Antibody replacements against a Gemella FeS cluster biogenesis domain-containing protein

A lysine sits in a loop of the target, the FeS cluster biogenesis domain-containing protein from Gemella, and meets two valines and a glutamate of an antibody Fv. Elsewhere the site includes a helix and a loop with acidic residues.

Target sequence: MKFTFTDSAIEYILKQINKFDEITYDIIIDYADGNSPYNENISGCHCQVYDKYRVLIVSKNDVNIKWSKYDKQVESNLGSVYFPSYYDMMFDKNNVFDYKDFTLNLKSEAGIIADQVQLIIKL

Starting Fv: VH: QVQLVQSGAEVKKPGASVKVSCKGSGYTFTSYVLHWVRQAPGQRLEWIGEIVPPRGAAKYNQKFKGRVTLTVDISASTAYMELSSLRSEDTAVYYCARMYKKLLRAIWGQGTLVTVSS VL: DVVMTQSPLSLPVTPGEPASISCRSSQSLPEIIVLLFFNWYLQKPGQSPQLLIYGLSNRASGVPDRFSGSGSGTDFTLKISRVEAEDVGVYYCMQFTFTSATFGQGTKVEIK

Folding the sequences together gives this model.
Amino acid sequence: MKFTFTDSAIEYILKQINKFDEITYDIIIDYADGNSPYNENISGCHCQVYDKYRVLIVSKNDVNIKWSKYDKQVESNLGSVYFPSYYDMMFDKNNVFDYKDFTLNLKSEAGIIADQVQLIIKL
Amino acid sequence: QVQLVQSGAEVKKPGASVKVSCKGSGYTFTSYVLHWVRQAPGQRLEWIGEIVPPRGAAKYNQKFKGRVTLTVDISASTAYMELSSLRSEDTAVYYCARMYKKLLRAIWGQGTLVTVSS
Amino acid sequence: DVVMTQSPLSLPVTPGEPASISCRSSQSLPEIIVLLFFNWYLQKPGQSPQLLIYGLSNRASGVPDRFSGSGSGTDFTLKISRVEAEDVGVYYCMQFTFTSATFGQGTKVEIK
């Protein structure tokens, strides 16, 4: 399974990372559910709609991530990508993140997988 | 003071293995990524790989794949680099480094000379 | 992989005079990559390398104002406005990418 970021996606994501003092990161790619990390919007409320593909930019030393859940690792052109093996059916063999029209999207050789991918940065 | 203190010089024969230690002190060991870099005589610095202490996750320069292993012992605040199947061209000074955050200085160990000779 | 090429490899200088070191990358580096990952190191005689400049042009703590970095695209420069005897050593440009770190060959600065 392969993940690639277009030049526009890389530029967009790195500009967000540049806002932080910590710039050593790993990438998590998942499909959000109630047990996903950094899924809360507001203190005391877990009402957020799930069912979104997500790209998480997290510190390599992040202690809030149960890294054993993200048991597959591949290298991408933006860094090391971690994802759960039980999500294999949620992705294709070649997956491409692109930034277009102020949104991050996910596509593959089969077409558009997601029109709107949530970017989360926890640095 | 923040310090990275490495193990002493080693002399090895071709085909042997070497394990270099790097002990961190004066900072929270699990908050930083550690890198390993070497410098052969008269040659440029060469990145070997990195290790993330809280996870034990390592990433390697492809040049060394299959021959290098990076590990940590969190309780001892110590990282290790093991290089196997040594060759004469592996003769170098080996450094561990806490290289950088955007606003932090890189801190380097004092270096460990590894000599590979018959 | 990006290759970093320094020139000159040897730079004899007279104290009090300026010095300039060039580093060229094999591929154009976008501005955001340079701001995050492009650094200069100084290795003084008998010492381990030390960070001099990070993110293209930011001096590390304790680095004098006589050091400055600049550049874009494939061409990057470290300048020393007035060389002092303590500035002798080997200067390295370095790029840390998402997957690896690469160093230039080094520029040996020494007093004439």
């Amino acid at each position: 399974m392969k993940f690639t970021f277009t030049d526009s996606a890389i530029e967009y994501i790195l500009k967000q990372i540049n806002k932080f003092d910590e710039i050593t990161y790993d990438i998590i790619i998942d499909y959000a559910d109630g047990n996903s990390p950094y899924n809360e919007n507001i203190s005391g409320c877990h009402c957020q709609v799930y069912d979104k593909y997500r790209v998480l930019i997290v510190s390599k030393n992040d202690v809030n991530i149960k890294w054993s859940k993200y048991d597959k690792q591949v290298e991408s052109n933006l860094g090391s990508v971690y994802f759960p093996s039980y999500y294999d059916m949620m992705f294709d063999k070649n997956n491409v993140f692109d930034y277009k029209d102020f949104t991050l999207n996910l596509k593959s050789e089969a077409g558009i997988i997601a029109d709107q991918v949530q970017l989360i940065i926890k640095l | 003071q923040v310090q990275l203190v490495q193990s002493g010089a080693e002399v090895k024969k071709p085909g042997a293995s070497v394990k270099v230690s790097c002990k961190g002190s004066g900072y929270t060991f699990t908050s930083y990524v550690l890198h390993w870099v070497r410098q052969a005589p008269g040659q440029r610095l060469e990145w070997i790989g990195e290790i993330v202490p809280p996870r034990g996750a390592a990433k390697y320069n492809q040049k060394f794949k299959g021959r290098v292993t990076l590990t940590v012992d969190i309780s001892a605040s110590t990282a290790y680099m093991e290089l196997s199947s040594l060759r004469s061209e592996d003769t170098a000074v080996y450094y561990c480094a806490r290289m950088y955050k955007k606003l932090l200085r890189a801190i380097w160990g004092q270096g460990t000379l590894v000599t590979v000779s018959s | 992989d990006v290759v970093m090429t320094q020139s000159p490899l040897s730079l004899p200088v007279t104290p009090g005079e300026p010095a300039s070191i060039s580093c060229r990358s094999s591929q154009s580096l976008p501005e955001i990559i340079v701001l995050l990952f492009f650094n200069w190191y100084l290795q003084k005689p008998g010492q381990s390398p030390q960070l001099l400049i990070y993110g293209l042009s930011n001096r590390a703590s304790g680095v004098p104002d006589r050091f400055s970095g600049s550049g874009s695209g494939t061409d990057f420069t470290l300048k020393i406005s007035r060389v002092e005897a303590e500035d002798v050593g080997v200067y390295y440009c370095m790029q840390f990418t998402f997957t690896s770190a690469t160093f230039g060959q080094g520029t040996k600065v020494e007093i004439k």

All structures and binding outcomes here come from computation, and none has been measured. Numbering is sequential along each chain. Antibody residues are marked heavy-chain or light-chain, and each mutant is built on and compared with the template, the best design so far.

Problem: How does heavy-chain Pro53Gln/Arg55Lys, in CDR-H2, compare with the start?

Solution: It ranks far worse, with no reliable pose. The arginine forms a salt bridge with target Asp26, hydrogen-bonds to target Tyr82 and the Lys60 backbone, and rests against target Trp67. Lysine keeps the charge but probably cannot sustain this network. Losing the proline, which only grazes target Asn61, may also loosen the loop.

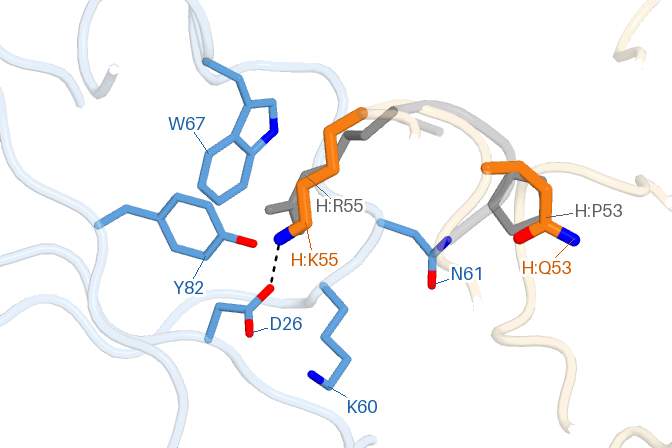
Heavy-chain Pro53Gln/Arg55Lys (old side chains gray, new orange) with target Asp26, Lys60, Asn61, Trp67 and Tyr82 (blue). Here and below, any dashes link polar atoms that lie close in one sampled model; the text counts only contacts that most of the models share.

Problem: What follows from heavy-chain Tyr32His/Lys102Ser?

Solution: The modelled interaction gets weaker. The CDR-H3 lysine hydrogen-bonds to target Asn18 and the Asp21 backbone and lies against target Ile23, whereas the short serine just brushes Asp21. Heavy-chain Lys101 also loses its salt bridge to target Glu22. Tyrosine and histidine both merely skim target Asn61, though neither replacement is tested alone.

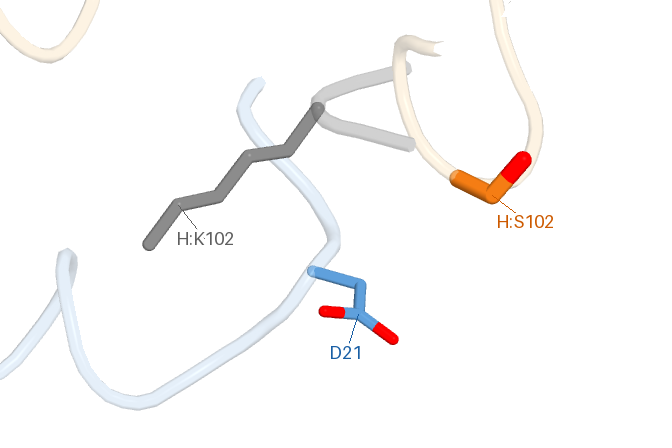
Heavy-chain Lys102Ser near target Asp21, with the old binder laid onto the new pose.

Problem: How does heavy-chain Lys102Asn fare with light-chain Phe98Trp?

Solution: The pair comes out behind in the prediction. Tryptophan keeps the CDR-L3 contacts with target Leu14, Asn77 and Leu78 and adds Gly79. Asparagine, like serine, loses the lysine's hydrogen bonds, and the neighbouring salt bridge goes again, suggesting that lysine's reach or charge matters.

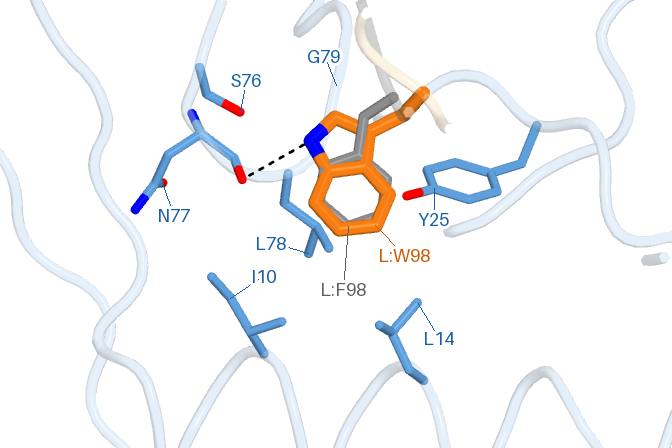
Light-chain Phe98Trp among target residues including Leu14, Asn77, Leu78 and Gly79.

Problem: What does heavy-chain Glu50Tyr do in CDR-H2?

Solution: This mutant is predicted to bind more weakly. Tyrosine touches and hydrogen-bonds to target Lys60, but these neutral contacts apparently cannot make up for the glutamate's salt bridge to it.

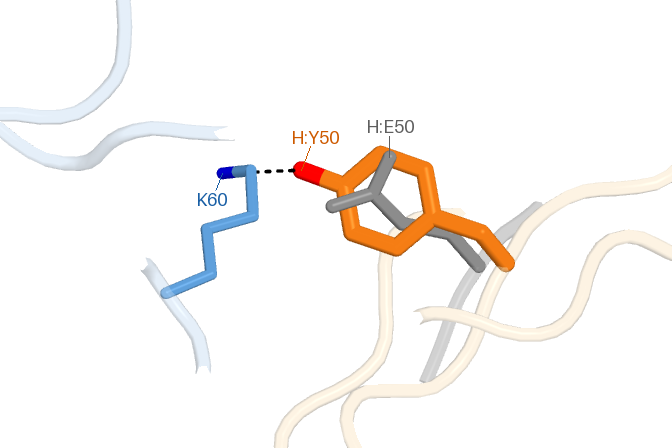
Heavy-chain Glu50Tyr beside target Lys60.

Problem: Where does heavy-chain Thr30Leu/Val52Asp rank?

Solution: It ranks far worse and cannot be placed with confidence. In the template, the threonine has a backbone hydrogen bond with target Asn61, and the valine fits against target Lys60 and Asn61. Burying a charge in the valine's place may be costly, but either replacement could be responsible.

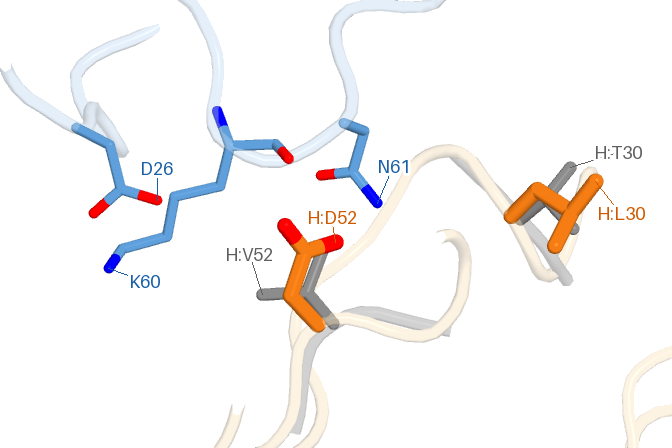
Heavy-chain Thr30Leu/Val52Asp laid onto the template's pose, with target Asp26, Lys60 and Asn61.

Problem: What happens with heavy-chain Ser31Tyr/Arg55Trp?

Solution: The modelled interface deteriorates sharply, leaving no trustworthy pose. Tryptophan cannot reproduce the arginine's salt bridge to target Asp26, a plausible cause. The tyrosine also adds bulk where serine scarcely meets target Asn61.

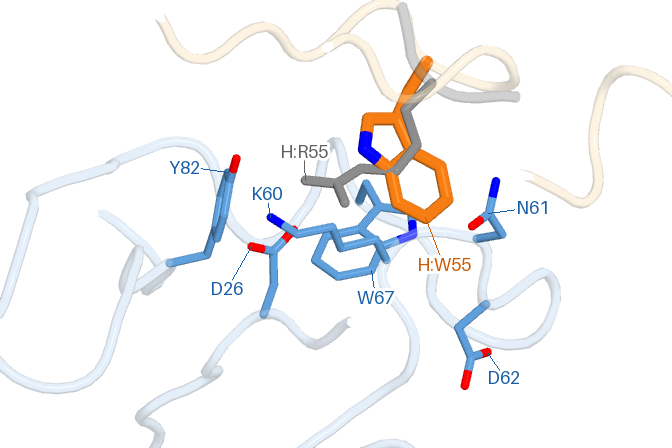
Heavy-chain Arg55Trp laid onto the template's pose, near target Asp26, Lys60, Trp67 and Tyr82.

Problem: How does light-chain Pro30Leu/Ile33Met, in CDR-L1, compare?

Solution: It is predicted to bind more tightly and becomes the template. Proline has no lasting contact, whereas leucine lies against target Asp7, Ile10 and Glu11 on the helix, and light-chain Ile32 now reaches Glu11 too. Methionine touches target Leu14 less than isoleucine does, so the leucine's added packing is the likelier explanation.

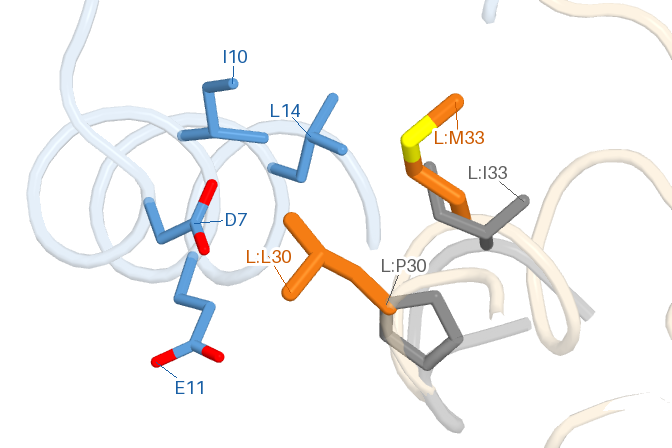
Light-chain Pro30Leu/Ile33Met with target Asp7, Ile10, Glu11 and Leu14.

Problem: What is the effect of heavy-chain Glu50Leu/Leu103Phe?

Solution: The mutant falls far behind in the prediction, and its pose is uncertain. Leucine cannot pair with the charge of target Lys60 as glutamate does. In CDR-H3, the bulkier phenylalanine may also disturb the contact with target Asp21.

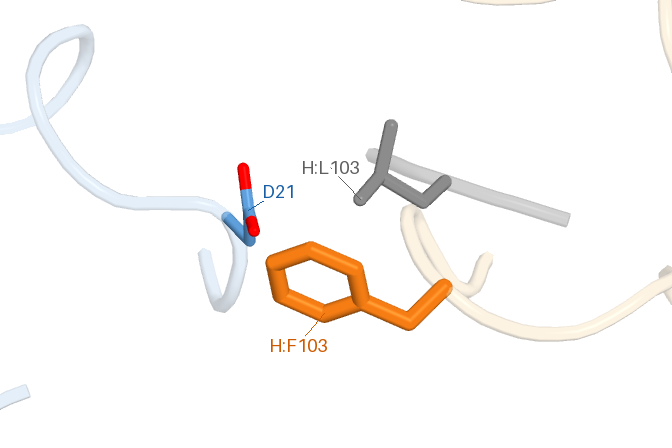
Heavy-chain Leu103Phe laid onto the template's pose, beside target Asp21.

Problem: How does heavy-chain Thr30Ser/Glu50Gly fare?

Solution: The modelled interaction gets much weaker, with no dependable pose. Serine could in principle keep the backbone hydrogen bond with target Asn61, so suspicion falls on glycine, which removes the acidic partner of target Lys60.

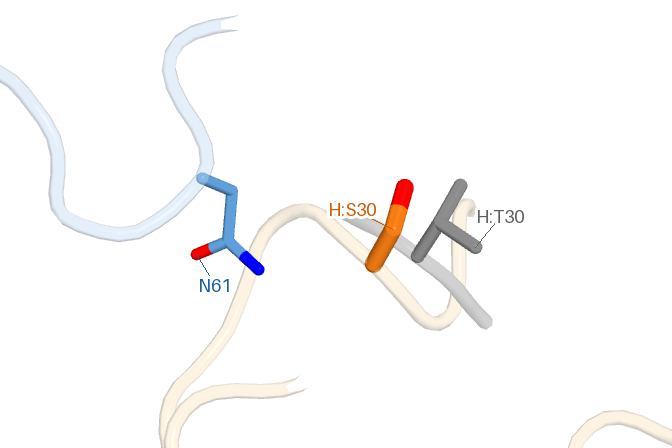
Heavy-chain Thr30Ser laid onto the template's pose, beside target Asn61.

Problem: What results from heavy-chain Tyr100Thr with light-chain Leu30Pro?

Solution: The modelled interface deteriorates. Restoring proline gives up the packing against target Asp7, Ile10 and Glu11, consistent with a useful role for leucine. Threonine may contribute too: faint contacts shift from target Ile23 and Thr24 to Glu22, which loses its salt bridge with heavy-chain Lys101.

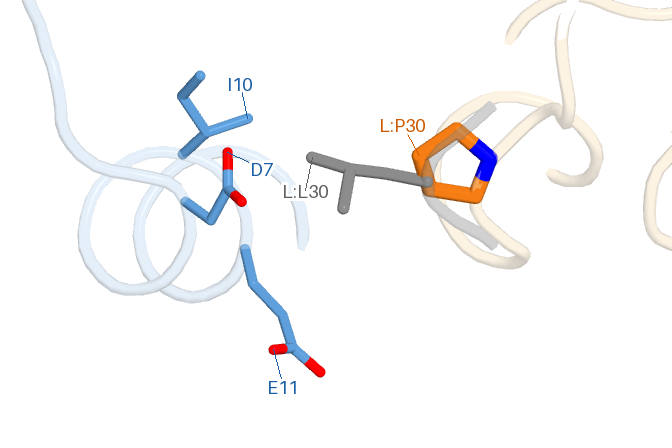
Light-chain Leu30Pro with target Asp7, Ile10 and Glu11.

Problem: Where does heavy-chain Ser31Gly/Val52Gln stand?

Solution: It ranks far worse and yields no convincing pose. A polar residue again displaces the valine beside target Lys60 and Asn61, suggesting that a compact nonpolar group suits this spot. Glycine, replacing a serine that hardly reaches the target, could also make CDR-H1 too flexible.

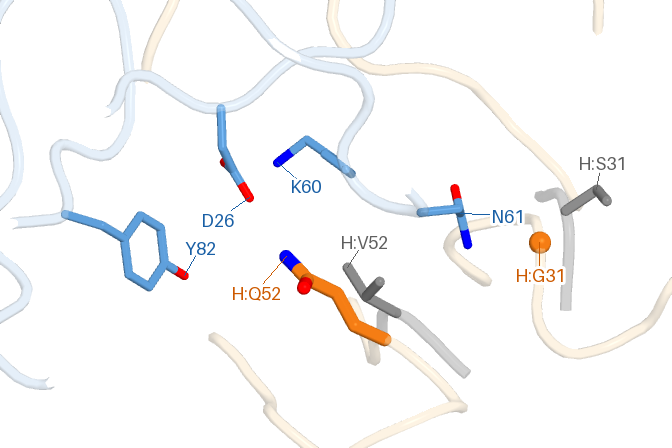
Heavy-chain Ser31Gly/Val52Gln laid onto the template's pose, with target Asp26, Lys60, Asn61 and Tyr82.

Problem: What does light-chain Leu29Phe/Met33Ile do?

Solution: It comes out ahead in the prediction, and both replacements are carried forward. Neither leucine nor phenylalanine holds a steady target contact. Isoleucine grazes target Ile10 and Leu14 where methionine grazes only Leu14, and light-chain Ile32 loses its packing against target Asn18. These contacts do not explain the gain.

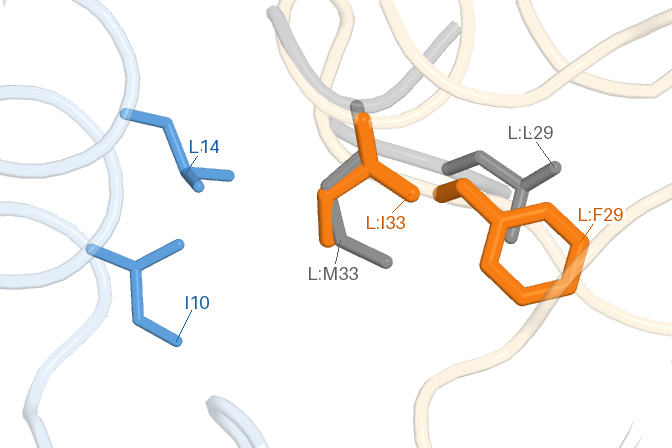
Light-chain Leu29Phe/Met33Ile with target Ile10 and Leu14.

Problem: What follows from heavy-chain Met99Asp, in CDR-H3?

Solution: The modelled interaction gets stronger, making this the template. Methionine has no persistent contact and aspartate only brushes target Thr24, so the benefit may be indirect. Heavy-chain Lys59 switches its salt bridge from target Glu75 to Asp26, heavy-chain Lys101 moves its packing from target Glu22 to Asp21, and the backbone hydrogen bond with target Asn61 passes from heavy-chain Thr30 to Ser31.

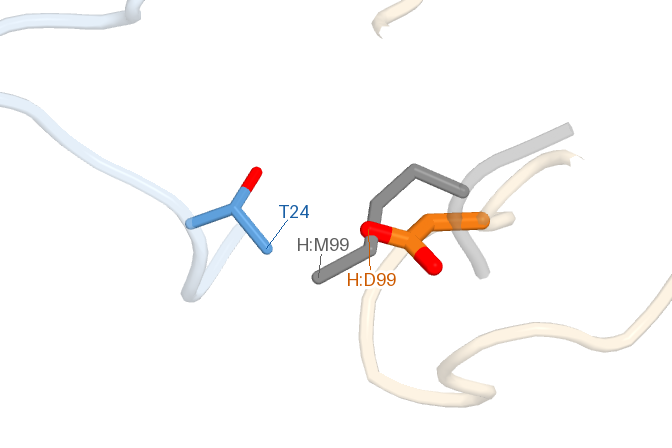
Heavy-chain Met99Asp near target Thr24.

Problem: How does light-chain Phe98His compare?

Solution: It ranks about the same, so the template stays. Histidine gives up packing against target Leu14, Tyr25 and Gly79 but hydrogen-bonds to the backbone of target Asn77 and Leu78. The polar gains seem to offset the lost packing.

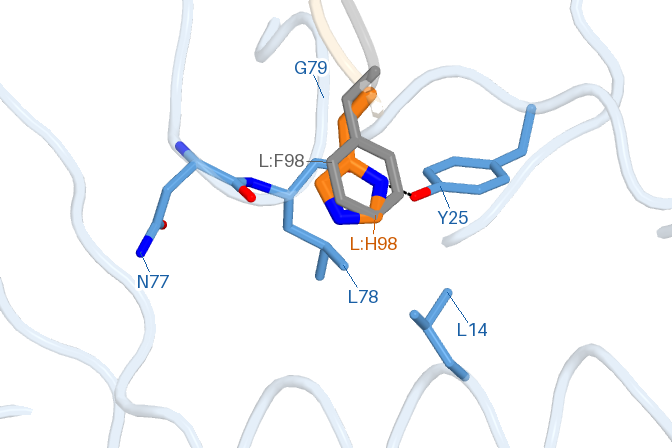
Light-chain Phe98His with target Leu14, Tyr25, Asn77, Leu78 and Gly79.

Problem: What happens when heavy-chain Pro54Leu accompanies light-chain Leu36Ile?

Solution: Predicted binding is essentially unchanged, and neither is kept. The new heavy-chain leucine retains target Asn61 and adds Val63, while the light-chain isoleucine retains target Leu14 and Asn18 but loses Ile23. The effects may cancel, or both may be small.

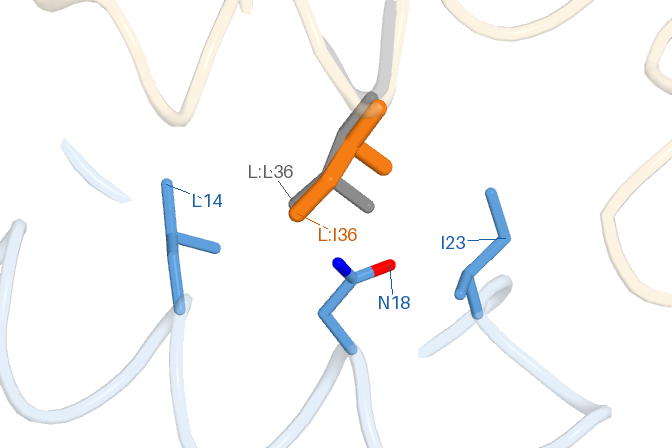
Light-chain Leu36Ile with target Leu14, Asn18 and Ile23.

The best design overall carries heavy-chain Met99Asp and light-chain Leu29Phe/Pro30Leu. It ranks far better than the start, and its interface is predicted with confidence.

Final Fv: VH: QVQLVQSGAEVKKPGASVKVSCKGSGYTFTSYVLHWVRQAPGQRLEWIGEIVPPRGAAKYNQKFKGRVTLTVDISASTAYMELSSLRSEDTAVYYCARDYKKLLRAIWGQGTLVTVSS VL: DVVMTQSPLSLPVTPGEPASISCRSSQSFLEIIVLLFFNWYLQKPGQSPQLLIYGLSNRASGVPDRFSGSGSGTDFTLKISRVEAEDVGVYYCMQFTFTSATFGQGTKVEIK

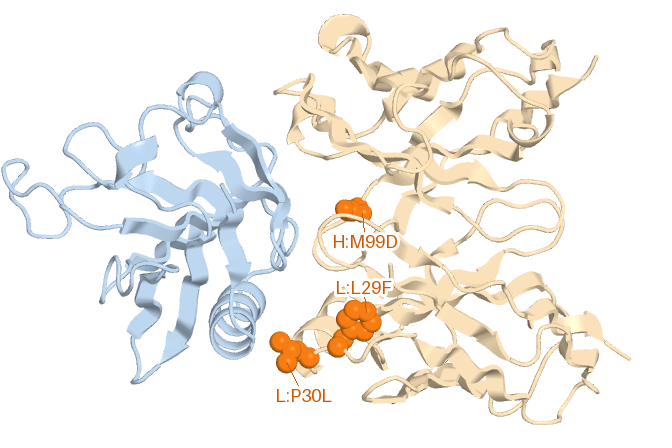
The final complex, with the target pale blue, the binder pale orange and side chains that differ from the start as orange spheres.

The predictions favor charged heavy-chain partners for this target: Glu50 for target Lys60, Arg55 for target Asp26 and its neighbours, and Lys102 for target Asn18 and Asp21. Of these, only the glutamate is tested alone. They also favor heavy-chain Asp99 and, apparently, compact heavy-chain Val52.

Along the target helix, they favor nonpolar packing from light-chain Leu30, alongside Ile32, Ile33 and Leu36, while light-chain position 98 accepts phenylalanine or histidine. On this computed evidence, the changes to avoid are proline at light-chain position 30 and, in the heavy chain, removing the acid at 50, making 52 polar, exchanging the arginine at 55 or shortening the lysine at 102.